Side-chain changes in a nanobody designed against Paracoccus RsbW

The target was the serine/threonine-protein kinase RsbW from Paracoccus.

Target sequence: MSRTEFTIRATLEEVDGLSRSLADLARPCLPAEKLVGLEIAVAEALNNVVLHGYKGREGTISAALVIRDAAVTVEIRDRGQRVPEGALAAARSLDDLDPLVESGRGLGLIAGLSDRLDYDSGPDGNRLTLEFDRQDAAA

Starting nanobody, numbered sequentially along the chain: DVQLVESGGGLVQPGGSLRLSCAASESIAGVAFMAWYRQGPGEQRELVAVIDSDGTPSYADSVKGRFTISRDNAKNMVYLLMSNLRPEDTAVYYCNRNNKGPWGQGTQVTVSS

Backbone model:
Amino acid sequence: MSRTEFTIRATLEEVDGLSRSLADLARPCLPAEKLVGLEIAVAEALNNVVLHGYKGREGTISAALVIRDAAVTVEIRDRGQRVPEGALAAARSLDDLDPLVESGRGLGLIAGLSDRLDYDSGPDGNRLTLEFDRQDAAA
Amino acid sequence: DVQLVESGGGLVQPGGSLRLSCAASESIAGVAFMAWYRQGPGEQRELVAVIDSDGTPSYADSVKGRFTISRDNAKNMVYLLMSNLRPEDTAVYYCNRNNKGPWGQGTQVTVSS
């Protein structure tokens, strides 16, 4: 297992750089199909933190790339506004999205491009975890 | 089960253009995202473009600026407009719903001088 961590200011410029760094670290560990999905999902998730979590206020984003035998995990932490619970529930269904509960955050896209999505929010901030399987058996 | 039928592929010279179509057997209006994938000879299938329910597209770096994905929810259609085609774009192209099976037969795009 290896773990690489980053901390950046919550700006779109620094998010763009972080997205590329995470993708570069994941590249040797994932099939091509998963890597592009990770790039898109992670970029969207990081943009959400800047645009919706901090809404133009100053803040930090901490991210980690964790490489294990079976999976690559991206952890994204912030102290901004949490993702609304209704938006999370809608994103997990992937079908029959209700415009009234959709946040415009591409959460369904993020969930559908990752193999697993977990979200935690509490007094110490928010944590989004995206997991990508390293091998698809016979698939 | 939703069926997806790809069409519009063919033989084209480098620098040329093609528009791929994907017809869905059921409504796509509430679907979180639609996607195009491709698989070249002897290669792994790769994600090319996605378009979410709001109509916001995202692209693989290899096709940015050359390909455009769109969706027409009223017609249950997804499109991929491919411009400035290169030999490395040669592949079978598949459309997909929410990155889940089943996969269609795809449509062959061949870029050759």

All structures and outcomes here come from a prediction model, and real binding may differ.

The first trial, V50I in the nanobody's CDR2, was predicted to weaken binding greatly. V50 had rested against target I40 and L109, but the isoleucine variant could not be placed reliably. Since the change added just a methylene group, this hydrophobic spot may have had little room to spare. The starting design remained the current lead.

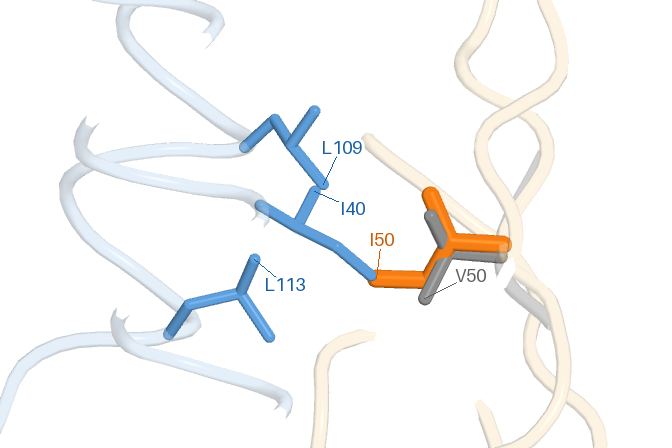
V50I is shown with target I40, L109 and L113, with the old side chain in gray, the new one in orange and target residues in blue. The close-ups each come from a single predicted structure, whose polar contacts are dashed; the text follows the consensus of the predictions, so the two can differ.

F33I, in CDR1, was predicted to strengthen binding. Isoleucine touched the same target helix residues as phenylalanine, L109, G112 and L113, while binder N99 lost its hydrogen bond to the G112 backbone. The contacts alone did not explain the gain, though a branched aliphatic group may fit between the leucines better than a flat ring. This became the current lead.

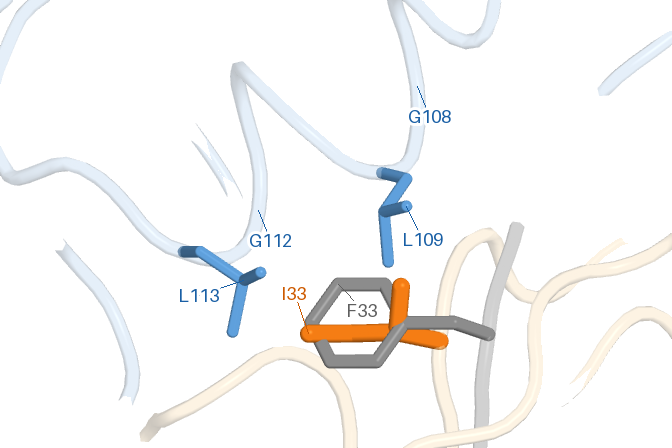
F33I is shown with target G108, L109, G112 and L113.

With G30D in CDR1 and N98K in CDR3, computed binding went down sharply, and no dependable pose emerged. G30 had made a backbone hydrogen bond with target L97. N98 had lain against target L94 and hydrogen-bonded to its backbone and to D95. Aspartate may have been unwelcome beside this acidic loop, or lysine too long to replace the amide's bonds. Neither change was kept.

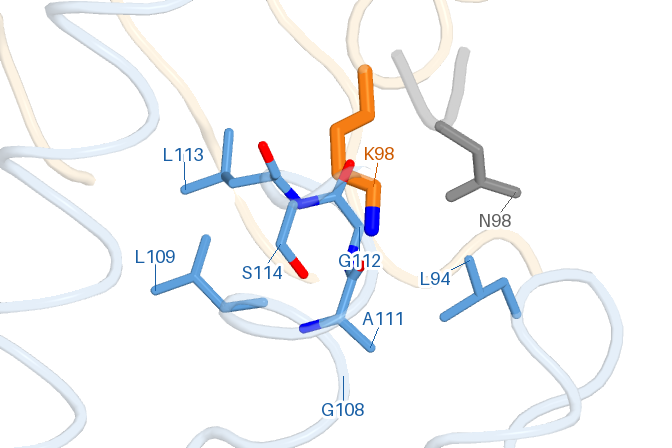
N98K, laid onto the earlier pose, is shown with nearby target residues including L94, G112 and L113.

D52E in CDR2 and N99G in CDR3 were together predicted to be very damaging, and were dropped. D52 had only grazed target L109, and N99 had brushed G112 and L113. The variant's placement was uncertain, and such faint contacts offered little explanation for the loss.

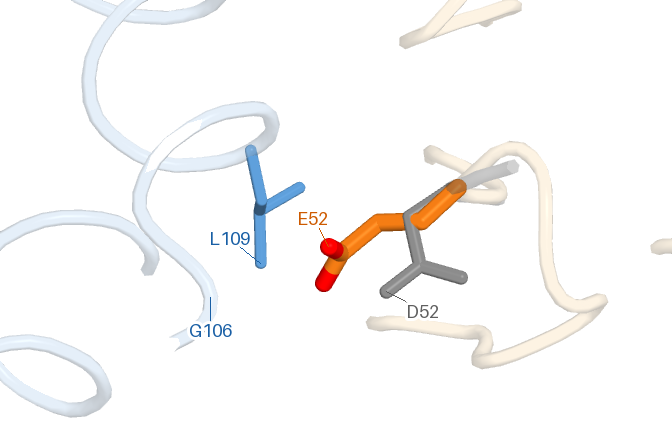
D52E, laid onto the earlier pose, is shown with target G106 and L109.

The CDR2 changes D54Q and S58R were expected to help. Arginine kept serine's contact with target I40 and reached E44 to form a salt bridge, its long stem and charged tip suiting a hydrophobic residue next to an acid. Position 54 traded a hydrogen bond with target S103 for one with the P99 backbone. The pair also made the binder more positive opposite an acidic surface. Their separate shares were unknown, and both entered the current lead.

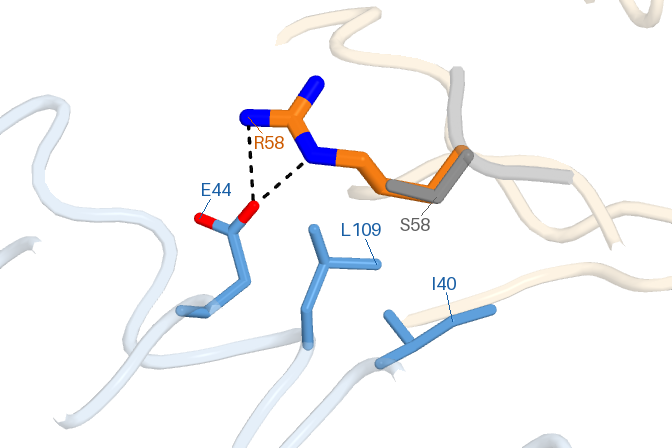
S58R is shown with target I40, E44 and L109.

Computed binding went up again with S53I and Q54V in CDR2. S53 had only skimmed target L97, whereas isoleucine settled against L97 and P99. Valine gave up glutamine's hydrogen bond and lay against P99 and E102. Covering the loop's exposed leucine and proline with nonpolar side chains plausibly outweighed the lost bond. Both were carried forward, joining I33 and R58.

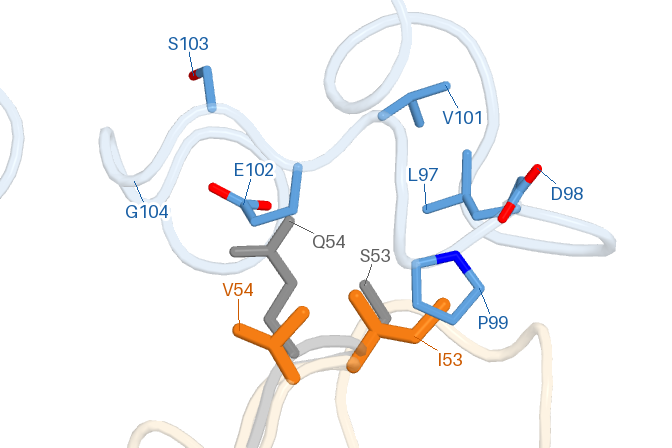
S53I and Q54V are shown with the target loop, including L97, P99 and E102.

Combining G30D with D52A was predicted to weaken binding severely, so the current lead stood. G30 had by now formed backbone hydrogen bonds with target D96 and L97, and D52 lay against L109, near the similarly charged E102. The variant had no trustworthy pose. Any relief of repulsion at position 52 was apparently insufficient, but the loss could not be assigned to either change.

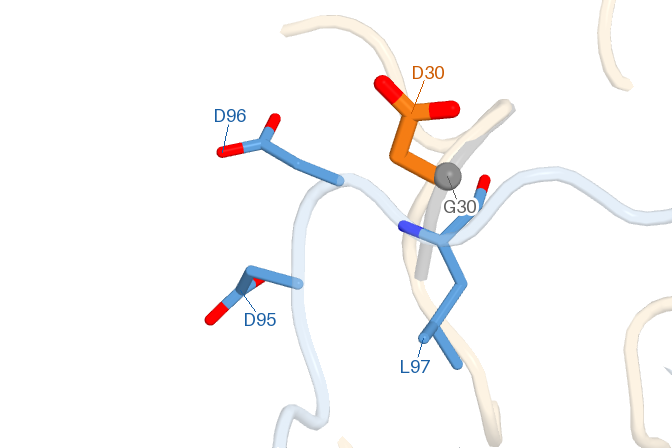
G30D, laid onto the earlier pose, is shown with target D95, D96 and L97.

V31G in CDR1, together with V54Y, was expected to hurt. Position 31 stayed in only light contact with the target loop. Tyrosine left valine's site at target P99 and E102, instead touching L97 and hydrogen-bonding to the D98 backbone. Meanwhile binder G30 and A32 lost their backbone bonds to that loop. A more flexible CDR1 or the bulky ring may have disturbed the pairing, and both were discarded.

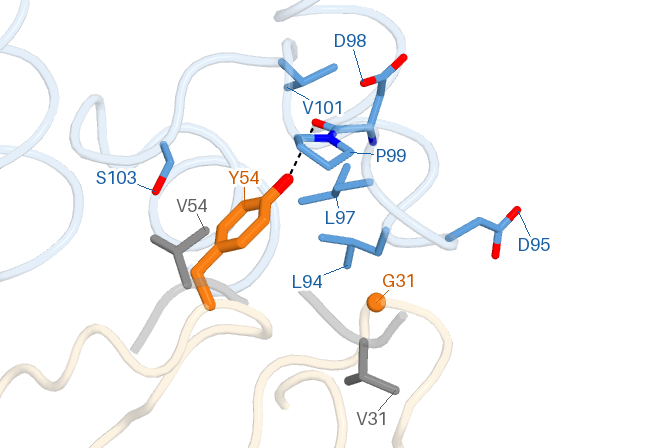
V31G and V54Y are shown with target residues including L94, D95, L97, D98 and P99.

A29V, in CDR1, was predicted to be tolerated, leaving binding about the same. Alanine had been marginally in touch with target L97 and P99, and valine only with P99, suggesting a position at the rim of the interface. The current lead kept its alanine.

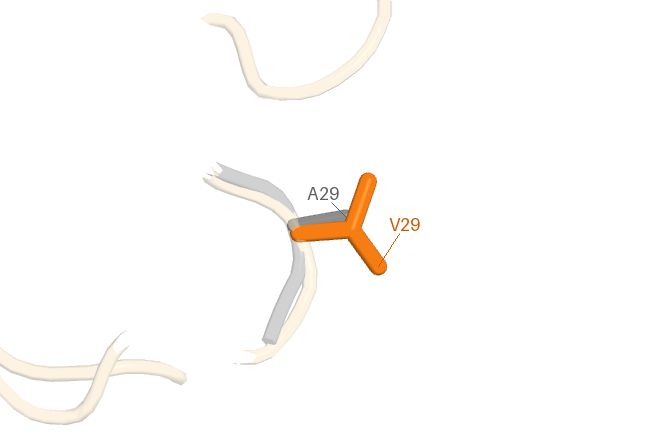
A29V is shown with no target residue close enough to be drawn.

Computed binding fell steeply with D52E and N98H. The longer glutamate kept the contact with target L109, added G106 and hydrogen-bonded to the G108 and L109 backbone. Histidine abandoned asparagine's partners, L94 and D95, for G112 and L113, bonding to the G112 backbone. Binder A32 gained contact with L97, while V54 lost P99. The new bonds apparently did not repay the lost hold on the loop, and the pair was rejected.

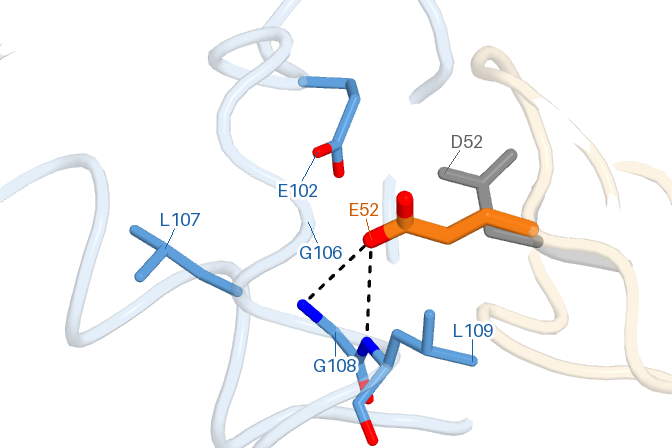
D52E is shown with target E102, G106, L107, G108 and L109.

V50I with N99M was predicted to be strongly damaging and was not adopted. In the current lead, V50 sat against target L109 and L113, and N99 again hydrogen-bonded to the G112 backbone, which a methionine side chain could not readily do. The variant could not be positioned with confidence. Because V50I alone had done the same to the starting design, this said little about N99M.

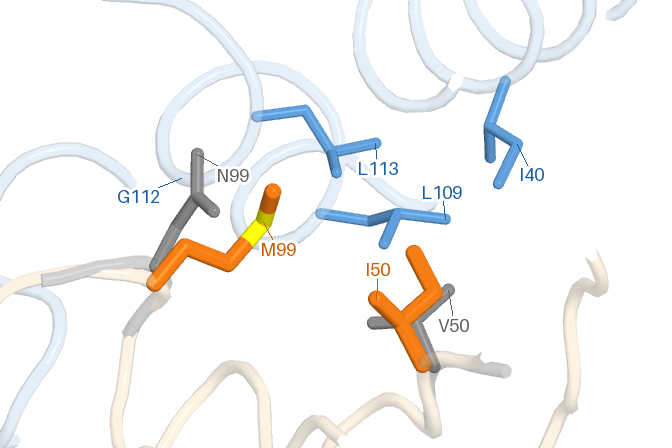
V50I and N99M are shown with target I40, L109, G112 and L113.

The pair I33V and V54S was expected to hurt considerably. Valine at 33 retained target L109 but no longer reached G112 or L113. Serine at 54 lost P99 and E102 and found no lasting partner. Binder V50 also parted from L113, and D52 from L109 and E102. Shrinking both side chains probably left the hydrophobic surfaces underfilled, and the current lead was retained.

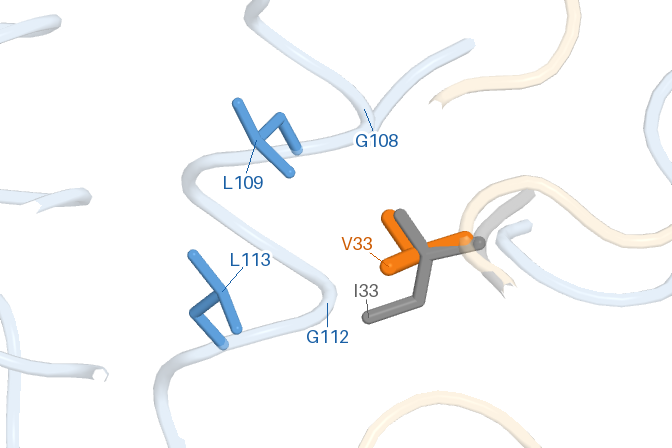
I33V is shown with target G108, L109, G112 and L113.

For D52G with R58F, computed binding dropped a long way, and the pose was unreliable. Glycine removed the side chain that had touched target L109 and may have loosened CDR2. Phenylalanine might still have covered I40, but could not replace arginine's salt bridge to E44. Either could have been responsible, and neither was kept.

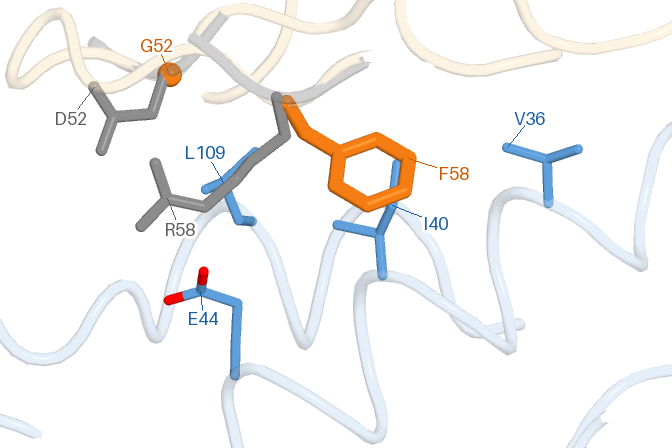
D52G and R58F, laid onto the earlier pose, are shown with target V36, I40, E44 and L109.

G30Q and I33S were predicted to weaken binding substantially. Glutamine kept the backbone bond to target L97 and leaned against that residue, but the bond to D96 disappeared. Serine made only glancing contact with L109 and G112, where isoleucine had also reached L113, and binder V54 lost P99. A small polar group probably suited this leucine surface poorly, although G30Q may have contributed. The current lead was unchanged.

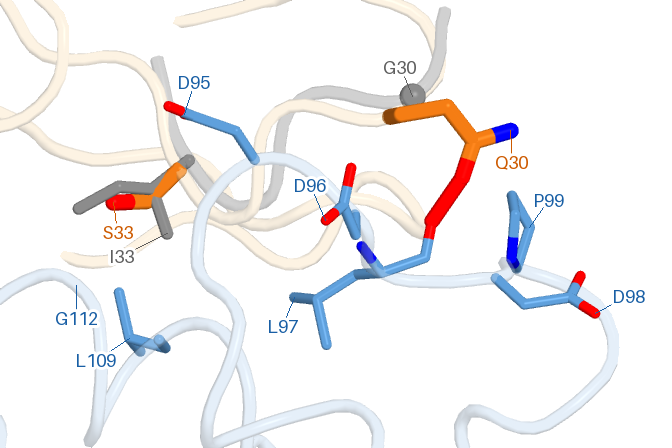
G30Q and I33S are shown with target residues including D96, L97, L109 and G112.

T56V in CDR2, paired with N98L, was predicted to be highly damaging and was set aside. Position 56 had no consistent target contact before or after. Leucine, unable to make asparagine's side-chain hydrogen bonds, moved from target L94 and D95 to G112 and L113, much as histidine had. Binder R58 gained contact with L109, but G30 and A32 lost their backbone bonds to the loop. This suggested that N98 helped hold the loop in place, though it was never changed alone.

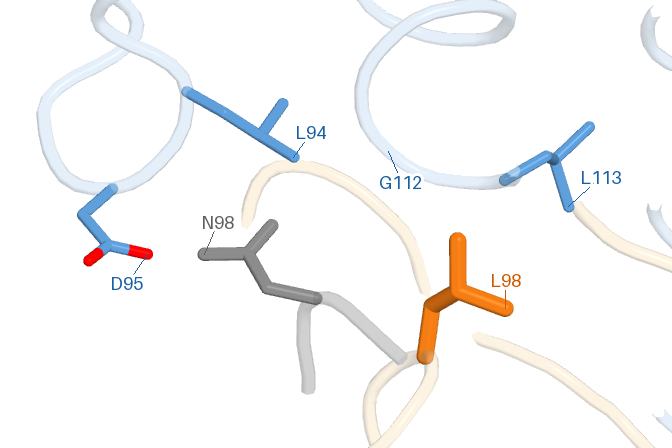
N98L is shown with target L94, D95, G112 and L113.

With the CDR1 changes A32S and I33M, computed binding went down. Serine preserved alanine's contact and backbone bond with target L94, and methionine still touched L109, G112 and L113. Binder V50, however, lost L113. These contacts explained little, though methionine's flexibility or serine's polarity may have carried a cost. Neither was retained.

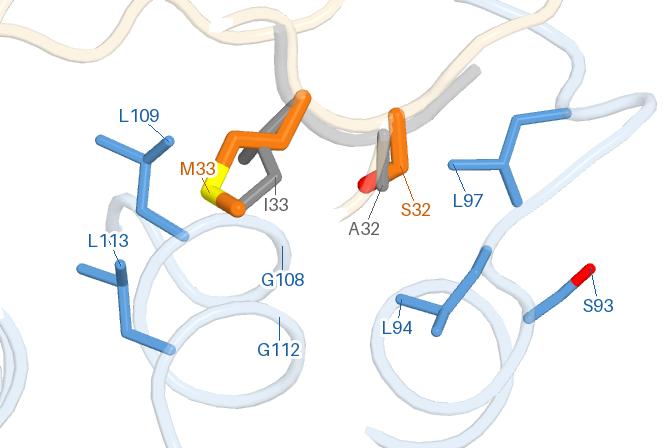
A32S and I33M are shown with target residues including L94, L109, G112 and L113.

The best design overall therefore carried F33I, S53I, D54V (by way of glutamine) and S58R. It was predicted to bind far more strongly than the start, with a confidently modelled interface.

Final nanobody: DVQLVESGGGLVQPGGSLRLSCAASESIAGVAIMAWYRQGPGEQRELVAVIDIVGTPRYADSVKGRFTISRDNAKNMVYLLMSNLRPEDTAVYYCNRNNKGPWGQGTQVTVSS

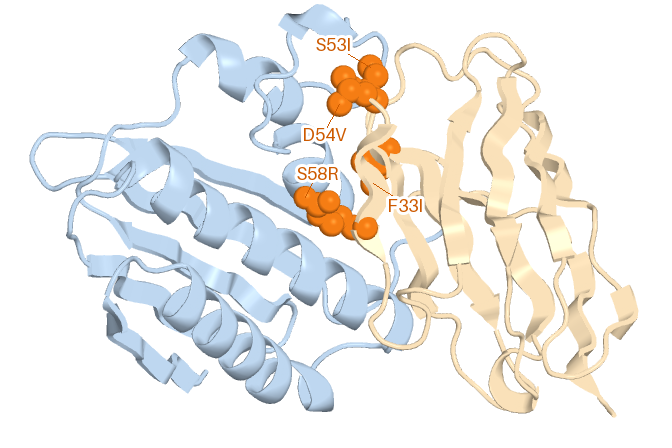
The whole final complex is shown with the target in pale blue, the binder in pale orange and side chains differing from the start as orange spheres.

Against this target, the predictions favored closely fitted aliphatic side chains over L109, G112 and L113, with isoleucine at binder position 33 and valine at 50. They favored nonpolar residues at 53 and 54 over target L97 and P99, and arginine at 58 across I40 and E44, although these arrived in paired changes. The target loop from L94 to L97 was held by the backbones of binder G30 and A32, by the amide of N98 and by a salt bridge from R97 to D95. Binder N99 bonded to the G112 backbone, while untested framework residues Y37, Q44, R45, L47 and A60 met target A32, E33 and V36.

The predictions argued most directly against isoleucine at 50. Every variant that replaced G30, D52 or N98, or shrank I33, also fared much worse, though always alongside another change. Even D52 looked safer left alone, despite its nearness to target E102. New contacts were not favored when they came with a weaker hold on the L94 to L97 loop.